User: The target is a helicase helix-turn-helix domain-containing protein, with this sequence: MENKQKVLNHIQTHPGQTLSQIHYRLKIPQTTIKHHITQLISENKITKEEIFKTRYFLNSTNTELRIKSSIENNNSIKNIYQNLVNEMTLDEISLICNTSKSLVSRRLKMLISSRLVEKTKKDGKIIFKKKIIT

The starting design is a 78-residue minibinder: SRSIEVYQLLLGVARELIRQAEEAEEMARQGQVGEARRRLRPVDANAAKVKRLVRRLNGGADPDVVERQRQQLVRDMQ

Predicted structure:
């Protein structure tokens, strides 16, 4: 199977991966993968989107799946997002996720900018919760 | 589900440990640094136990086993 077809098939079955993740999985040099991605984008078969990092999808992949797969492909974001149950403070998230407050804060900023998490003030405390996706 | 119930109980323990840490930090701000340090040592140890139980539950451990360990942790904290 040609490398271009391997790249396309991989993006179809594993949406939302970065260039380095595709490289790691396929064992094809990143420069070769980037070349094929450029061709596949020009052929209107795939697209790229900035979701925490540059990630690749079939053009037909809907927004909800693009977001979900992007979280699944980012272990540090996934760890925080999946453990965010109800309303939690930064200290609670740091403890539960076994992750420093500074790292949690950075990851929460990414999730907030992507409209997946909201930050509110309740009873004088800053709390975080998952946004309802409609 | 039973896993979600146990997770919420673990979050409750985490909240109590955070409250205890906040009290110790206030003591330190008021000049009681030695007492604050003495109070924080068991908080840190118990927080490590909560972290382990959360990891086990997320990894698919039997939630009733985790709940028994949570109950023992709560008894040890008293």
């Amino acid at each position: 199977m040609e490398n271009k077809q391997k790249v396309l098939n991989h993006i179809q079955t594993h949406p939302g991966q970065t260039l380095s993740q595709i490289h790691y999985r396929l064992k094809i040099p990143q420069t070769t993968i980037k070349h094929h991605i450029t061709q596949l984008i020009s052929e209107n078969k795939i697209t790229k989107e900035e979701i925490f990092k540059t990630r690749y999808f079939l053009n037909s992949t809907n927004t909800e799946l693009r977001i979900k797969s992007s979280i699944e492909n980012n272990n540090s974001i996934k760890n925080i997002y999946q453990n965010l149950v109800n309303e939690m403070t930064l200290d609670e998230i740091s403890l539960i996720c076994n992750t420093s407050k500074s790292l949690v804060s950075r990851r929460l900023k990414m999730l907030i900018s992507s409209r997946l998490v909201e930050k509110t003030k309740k009873d004088g405390k800053i709390i975080f919760k998952k946004k309802i996706i409609t | 589900s039973r896993s979600i119930e146990v997770y919420q109980l673990l979050l409750g323990v985490a909240r109590e440990l955070i409250r205890q840490a906040e009290e110790a930090e206030e003591m330190a701000r008021q000049g009681q640094v030695g007492e604050a340090r003495r109070r924080l040592r068991p908080v840190d140890a118990n927080a490590a136990k909560v972290k382990r139980l959360v990891r086990r539950l997320n990894g698919g451990a039997d939630p009733d086993v985790v709940e028994r360990q949570r109950q023992q942790l709560v008894r040890d904290m008293q």

Where do they meet?

Reply: The site spans target residues 82 to 98, across helices and loops; every lower number here belongs to the binder. The binder's first helix lies against the target's Val85, Met88, Asp91, Glu92, Leu95 and Ile96. Its second helix also covers Leu95 and Ile96, and reaches Asn83 and Asn98. However plausible, all structures and binding effects here are computed, not measured.

User: What does I18Y do?

Reply: Ile18, in the first helix, rests against the target's Asp91, Glu92 and Leu95. The swap is predicted to weaken binding greatly. No reliable bound arrangement emerges, perhaps because the aromatic ring needs more room than isoleucine. The starting design remains the baseline, the best so far, on which each mutant is built and against which it is judged.

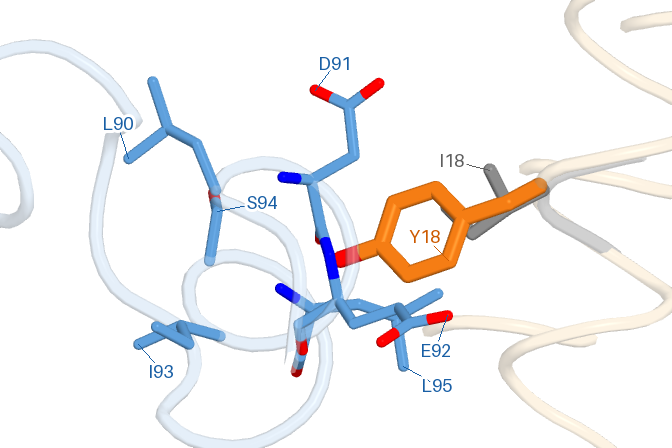
I18Y laid onto the earlier pose near target Asp91, Glu92 and Leu95, with the old side chain gray, the new one orange and target residues blue. Here and below, any dashes link polar atoms that lie close in one sampled model; the description keeps to bonds found in a majority of the models.

User: And G34E?

Reply: Gly34, in the second helix, has no lasting contact with the target. Predicted binding is about the same. Glutamate makes no stable contact either, which probably explains the indifference, and glycine stays.

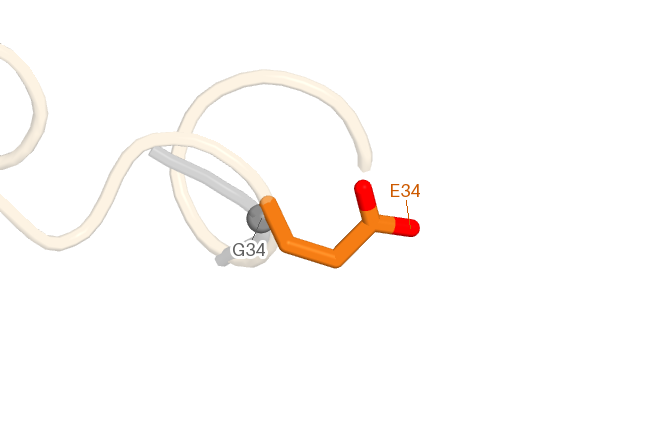
G34E, with the old binder laid onto the new pose and no target residue close enough to draw.

User: How does Q8N fare?

Reply: Gln8, in the first helix, only grazes the target's loop residue Asn86. This swap is predicted to strengthen binding. Asn8 forms a hydrogen bond to Asn86, suggesting that the shorter side chain places the same amide group more suitably. Q8N joins the baseline.

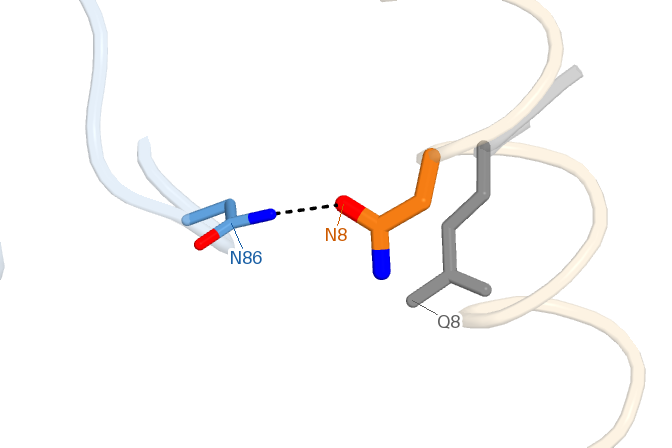
Q8N beside target Asn86.

User: What about V50M?

Reply: Val50, in the second helix, leans on the target's Leu95. Methionine is predicted to be tolerated, with no clear benefit. It touches Ile96 as well as Leu95, but the cost of ordering a flexible side chain may offset that extra reach. The baseline keeps valine.

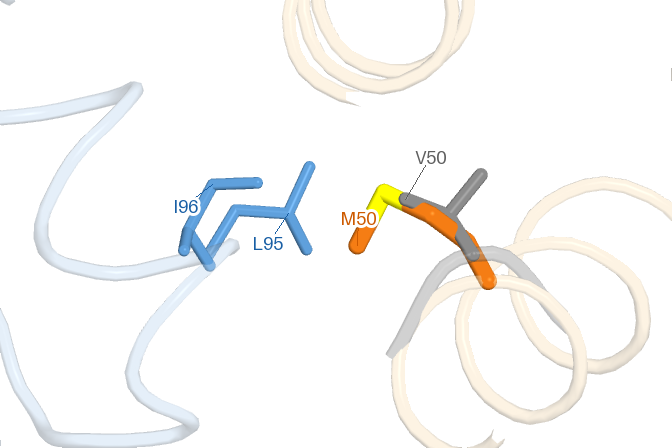
V50M with target Leu95 and Ile96.

User: What happens with I18N?

Reply: This replaces the hydrocarbon side chain lying against target Asp91, Glu92 and Leu95. The result is a large predicted loss, and the binder cannot be placed with confidence. Asparagine is close to isoleucine in size, so the position probably needs nonpolar character as well as a suitable volume.

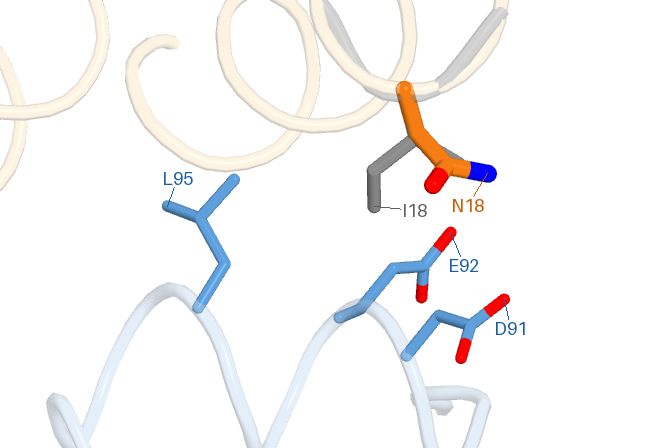
I18N laid onto the earlier pose, with target Asp91, Glu92 and Leu95.

User: And I18Y now that Asn8 is present?

Reply: Ile18 has the same partners in this baseline: Asp91, Glu92 and Leu95. The mutant is again expected to be a much weaker binder, with no dependable pose. The improvement at position 8 apparently cannot make up for a poor fit here.

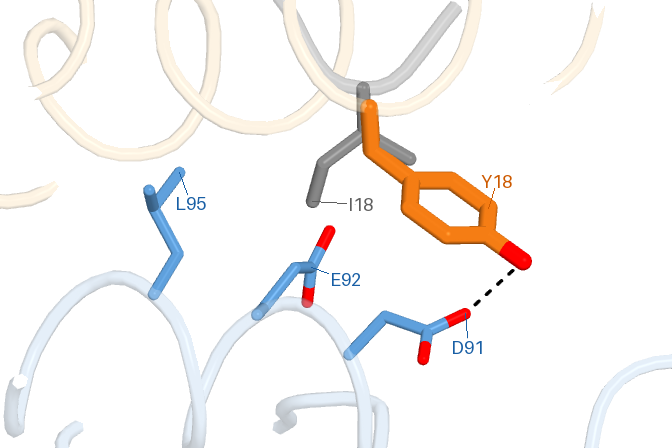
I18Y with target Asp91, Glu92 and Leu95.

User: What does S3A change?

Reply: Ser3 sits at the start of the first helix, without a regular partner on the target. Predicted binding is essentially unchanged. Alanine generally suits helices, but it does not engage the target either, and the swap is not kept.

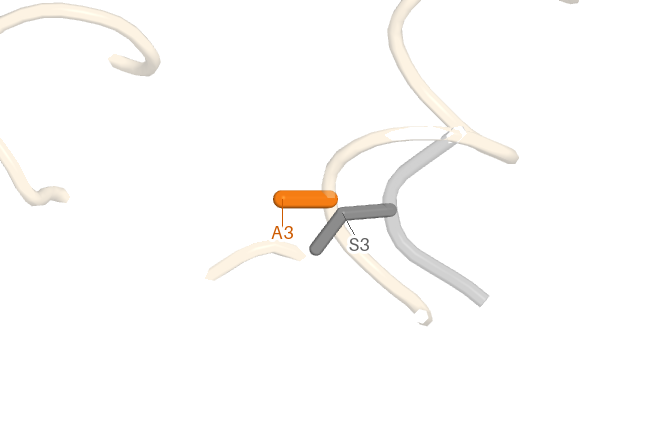
S3A, with no target residue near enough to show.

User: How about N8H?

Reply: Asn8 hydrogen-bonds to the target's Asn86. Histidine is predicted to weaken binding. Its ring rests against Val85 and Asn86, but the hydrogen bond is gone. Taken with glutamine, this suggests that a short polar side chain fits the loop better than a larger one. Asn8 stays.

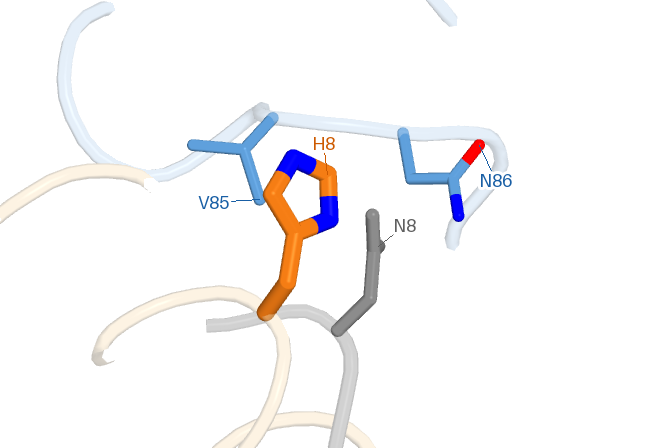
N8H beside target Val85 and Asn86.

User: And R52K?

Reply: Arg52, in the second helix, makes no persistent target contact. The swap is predicted to be neutral. Lysine preserves the positive charge and likewise finds no partner across the interface, so there is probably little for it to affect. Arginine is retained.

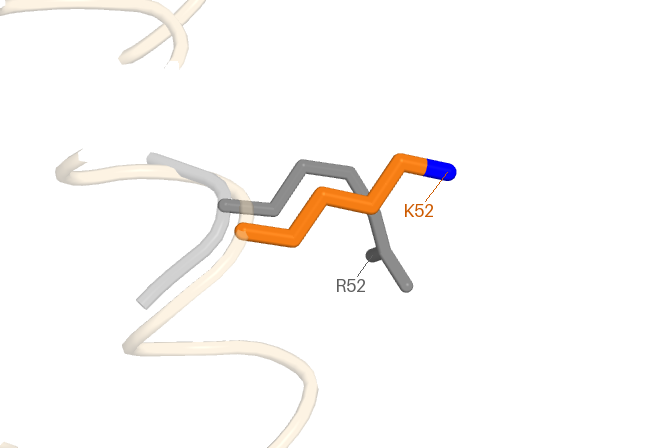
R52K, with no target residue within drawing range.

User: What is the effect of V54I?

Reply: Val54, in the second helix, sits against the target's Ile96. The swap is predicted to be severely damaging, leaving no trustworthy pose. There are no new contacts to explain this, but the packing may be too tight for even one more carbon. A chemically conservative swap can still be disruptive.

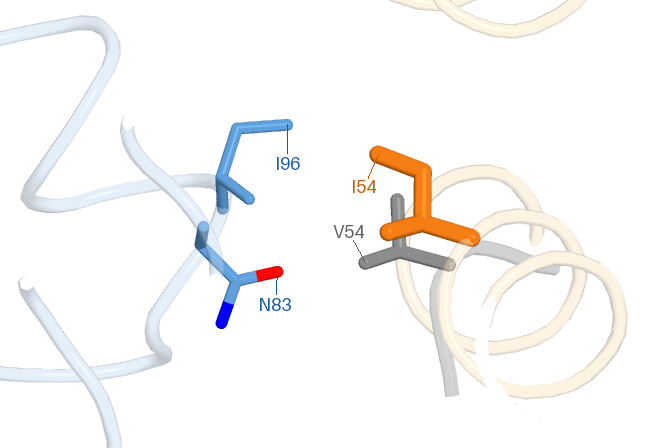
V54I with target Asn83 and Ile96.

User: What about K51Q?

Reply: Lys51, in the second helix, touches the target's Leu95 and Asn98 and hydrogen-bonds to the latter. Glutamine brings a predicted gain. It stays against Asn98 but hydrogen-bonds to the backbone of Leu95 instead. Backbone atoms usually move less than side chains, so this may be a firmer anchor. The baseline now carries Q8N/K51Q.

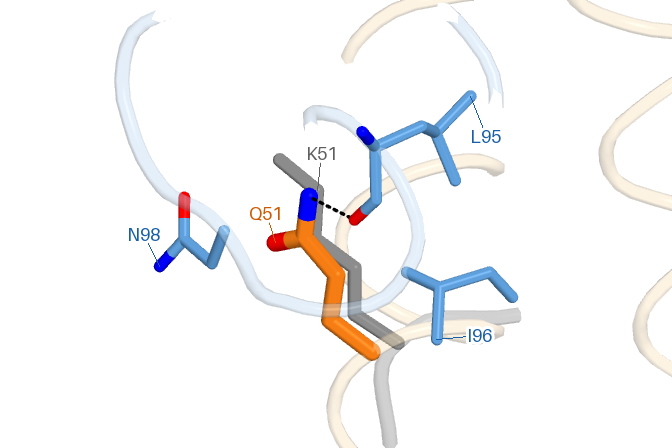
K51Q with target Leu95, Ile96 and Asn98.

User: How does L11R compare?

Reply: In the baseline, Leu11 of the first helix nestles against target Met88 and Glu92. Arginine is predicted to weaken binding sharply. It still touches Met88 and hydrogen-bonds to the backbone of Val85 and Glu87, but the Glu92 contact goes, and the binder's Arg15 loses its own bond to the Glu87 backbone. The new bonds seem not to repay the lost packing and the disturbance to a neighbor.

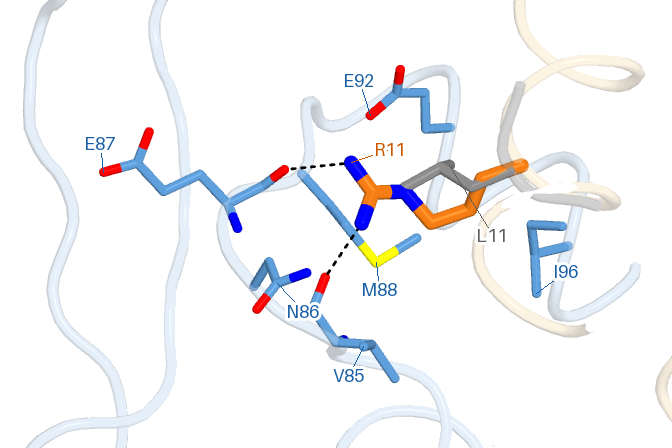
L11R among target Val85, Glu87, Met88 and Glu92.

User: And I18H?

Reply: Ile18 still covers the target's Asp91, Glu92 and Leu95. Histidine gives a large predicted loss, with no convincing bound structure. Like tyrosine and asparagine, it puts a flat group with polar atoms where a branched hydrocarbon sits, which probably matches Leu95 and the carbon portions of the acidic residues poorly.

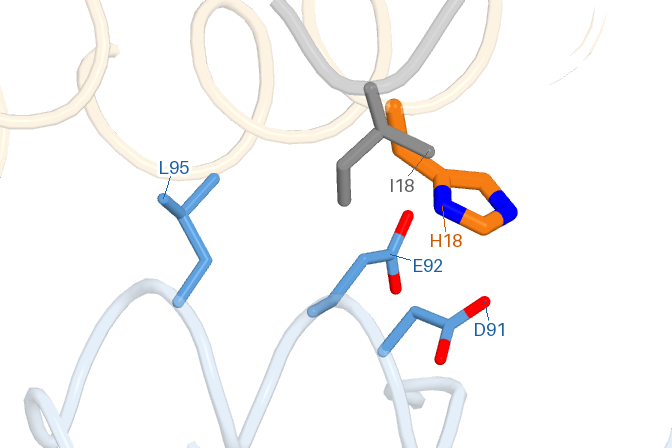
I18H with target Asp91, Glu92 and Leu95.

User: What does A14R do?

Reply: Ala14, in the first helix, points its methyl group at target Leu95 and Ile96. This mutant is expected to be a far weaker binder. Its position on the target is uncertain, plausibly because a long, charged side chain cannot be accommodated against that hydrophobic pair.

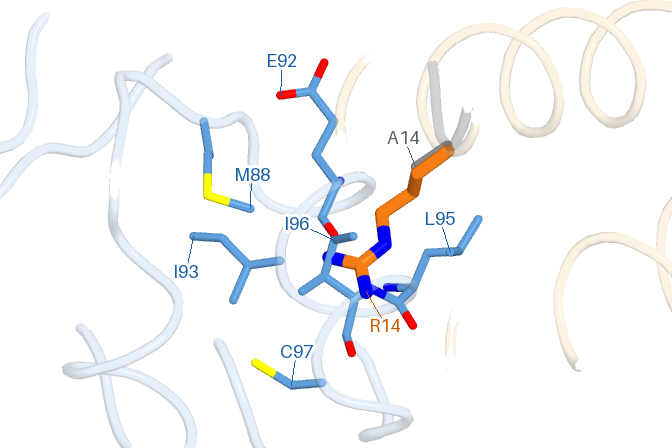
A14R laid onto the earlier pose, near target Met88, Glu92, Leu95 and Ile96.

User: How about L17R?

Reply: Leu17, also in the first helix, just brushes the target's Leu95. The swap is predicted to be highly damaging. Arg17 finds no lasting target contact, and the binder's Ala47 and Val50 both lose touch with Leu95. Leucine may therefore matter mainly by holding the second helix in position.

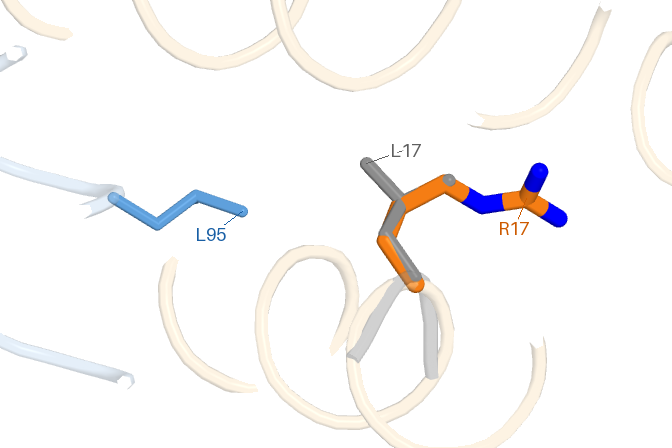
L17R near target Leu95.

User: What happens with Y7L?

Reply: In the baseline, Tyr7 of the first helix hydrogen-bonds to target Asn83 and lies against Val85. Leucine is predicted to be advantageous. It gives up the hydrogen bond but packs against both residues, while the binder's Asn8 gains contact with Val85. The smaller side chain may let this end of the helix settle closer to the loop. The baseline becomes Y7L/Q8N/K51Q.

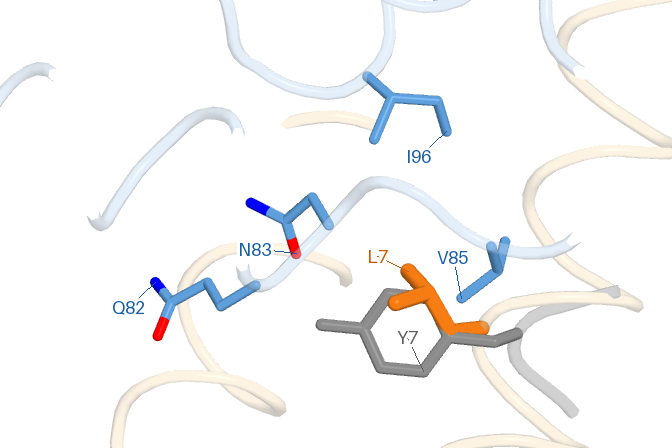
Y7L with target Gln82, Asn83, Val85 and Ile96.

User: And A47L?

Reply: Ala47, in the second helix, touches the target's Leu95. Here there is a predicted loss. Leu47 still meets Leu95, but the binder's Ala14 loses contact with Leu95 and Ile96, and Asn8 with Val85. The added bulk probably props the first helix away from the target, and alanine stays.

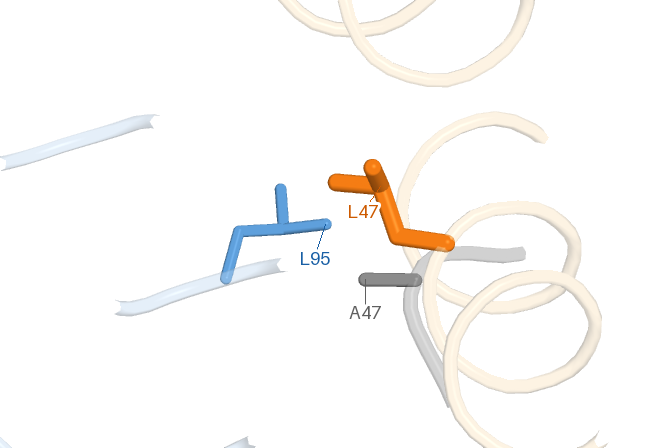
A47L beside target Leu95.

User: How does A14V fare?

Reply: Ala14 rests on target Leu95 and Ile96. Valine is predicted to be tolerated, leaving binding about level. It keeps both partners and adds Glu92, while the binder's Ile18 and Val50 lose contact with Leu95. A small nonpolar group apparently fits where arginine does not, but the gains and losses seem to cancel. The swap is not carried forward.

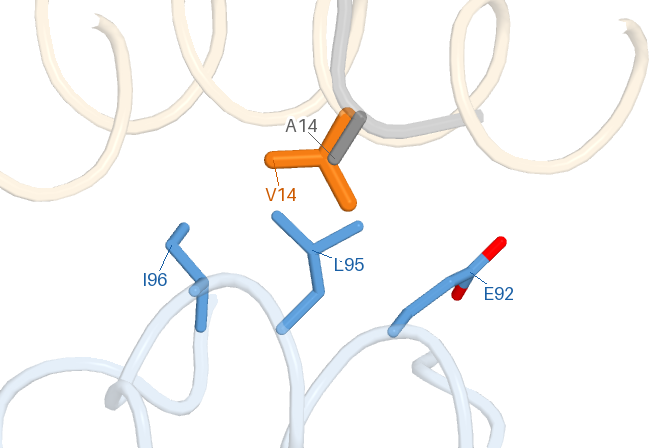
A14V with target Glu92, Leu95 and Ile96.

User: Which design is best overall?

Reply: The Y7L/Q8N/K51Q mutant. It is expected to be a much stronger binder than the starting design, and its interface is predicted with confidence. Its sequence is: SRSIEVLNLLLGVARELIRQAEEAEEMARQGQVGEARRRLRPVDANAAKVQRLVRRLNGGADPDVVERQRQQLVRDMQ

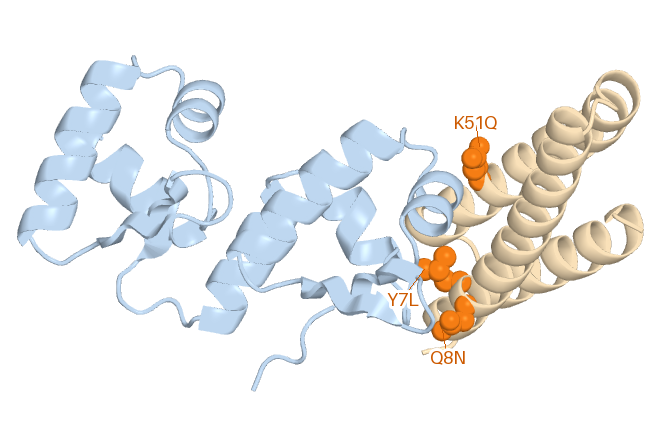
The whole final complex, with the target pale blue, the binder pale orange and the Y7L/Q8N/K51Q side chains as orange spheres.

User: What does this target want from a binder?

Reply: The predictions favor closely fitted, nonpolar side chains around the target's Met88, Leu95 and Ile96. The binder's first helix supplies Leu11, Ala14 and Ile18, and its second supplies Ala47, Val50 and Val54, with Leu17 probably supporting the arrangement. Valine at 14 and methionine at 50 are each tolerated without a predicted gain.

Around that center, they favor leucine at 7 against target Asn83 and Val85, and neutral amides at 8 and 51. Gln51 bonds to the Leu95 backbone. Asn8 lies against Val85 in the final model, where its earlier bond to Asn86 is not evident, so its compact size may count as much as that bond. The binder's Arg15 forms a salt bridge with Glu92 and bonds to the Glu87 backbone, Asn58 bonds to Asn83, and Glu22 sits near the like-charged Asp91, though no swap tests these positions.

The predictions argue against arginine at 11, 14 or 17, polar or aromatic replacements at 18, histidine at 8, and extra bulk at 47 or 54. Swaps away from the interface, at 3, 34 and 52, make little difference. Overall, they favor a snug hydrophobic center, with polar groups at the rim that leave its packing undisturbed.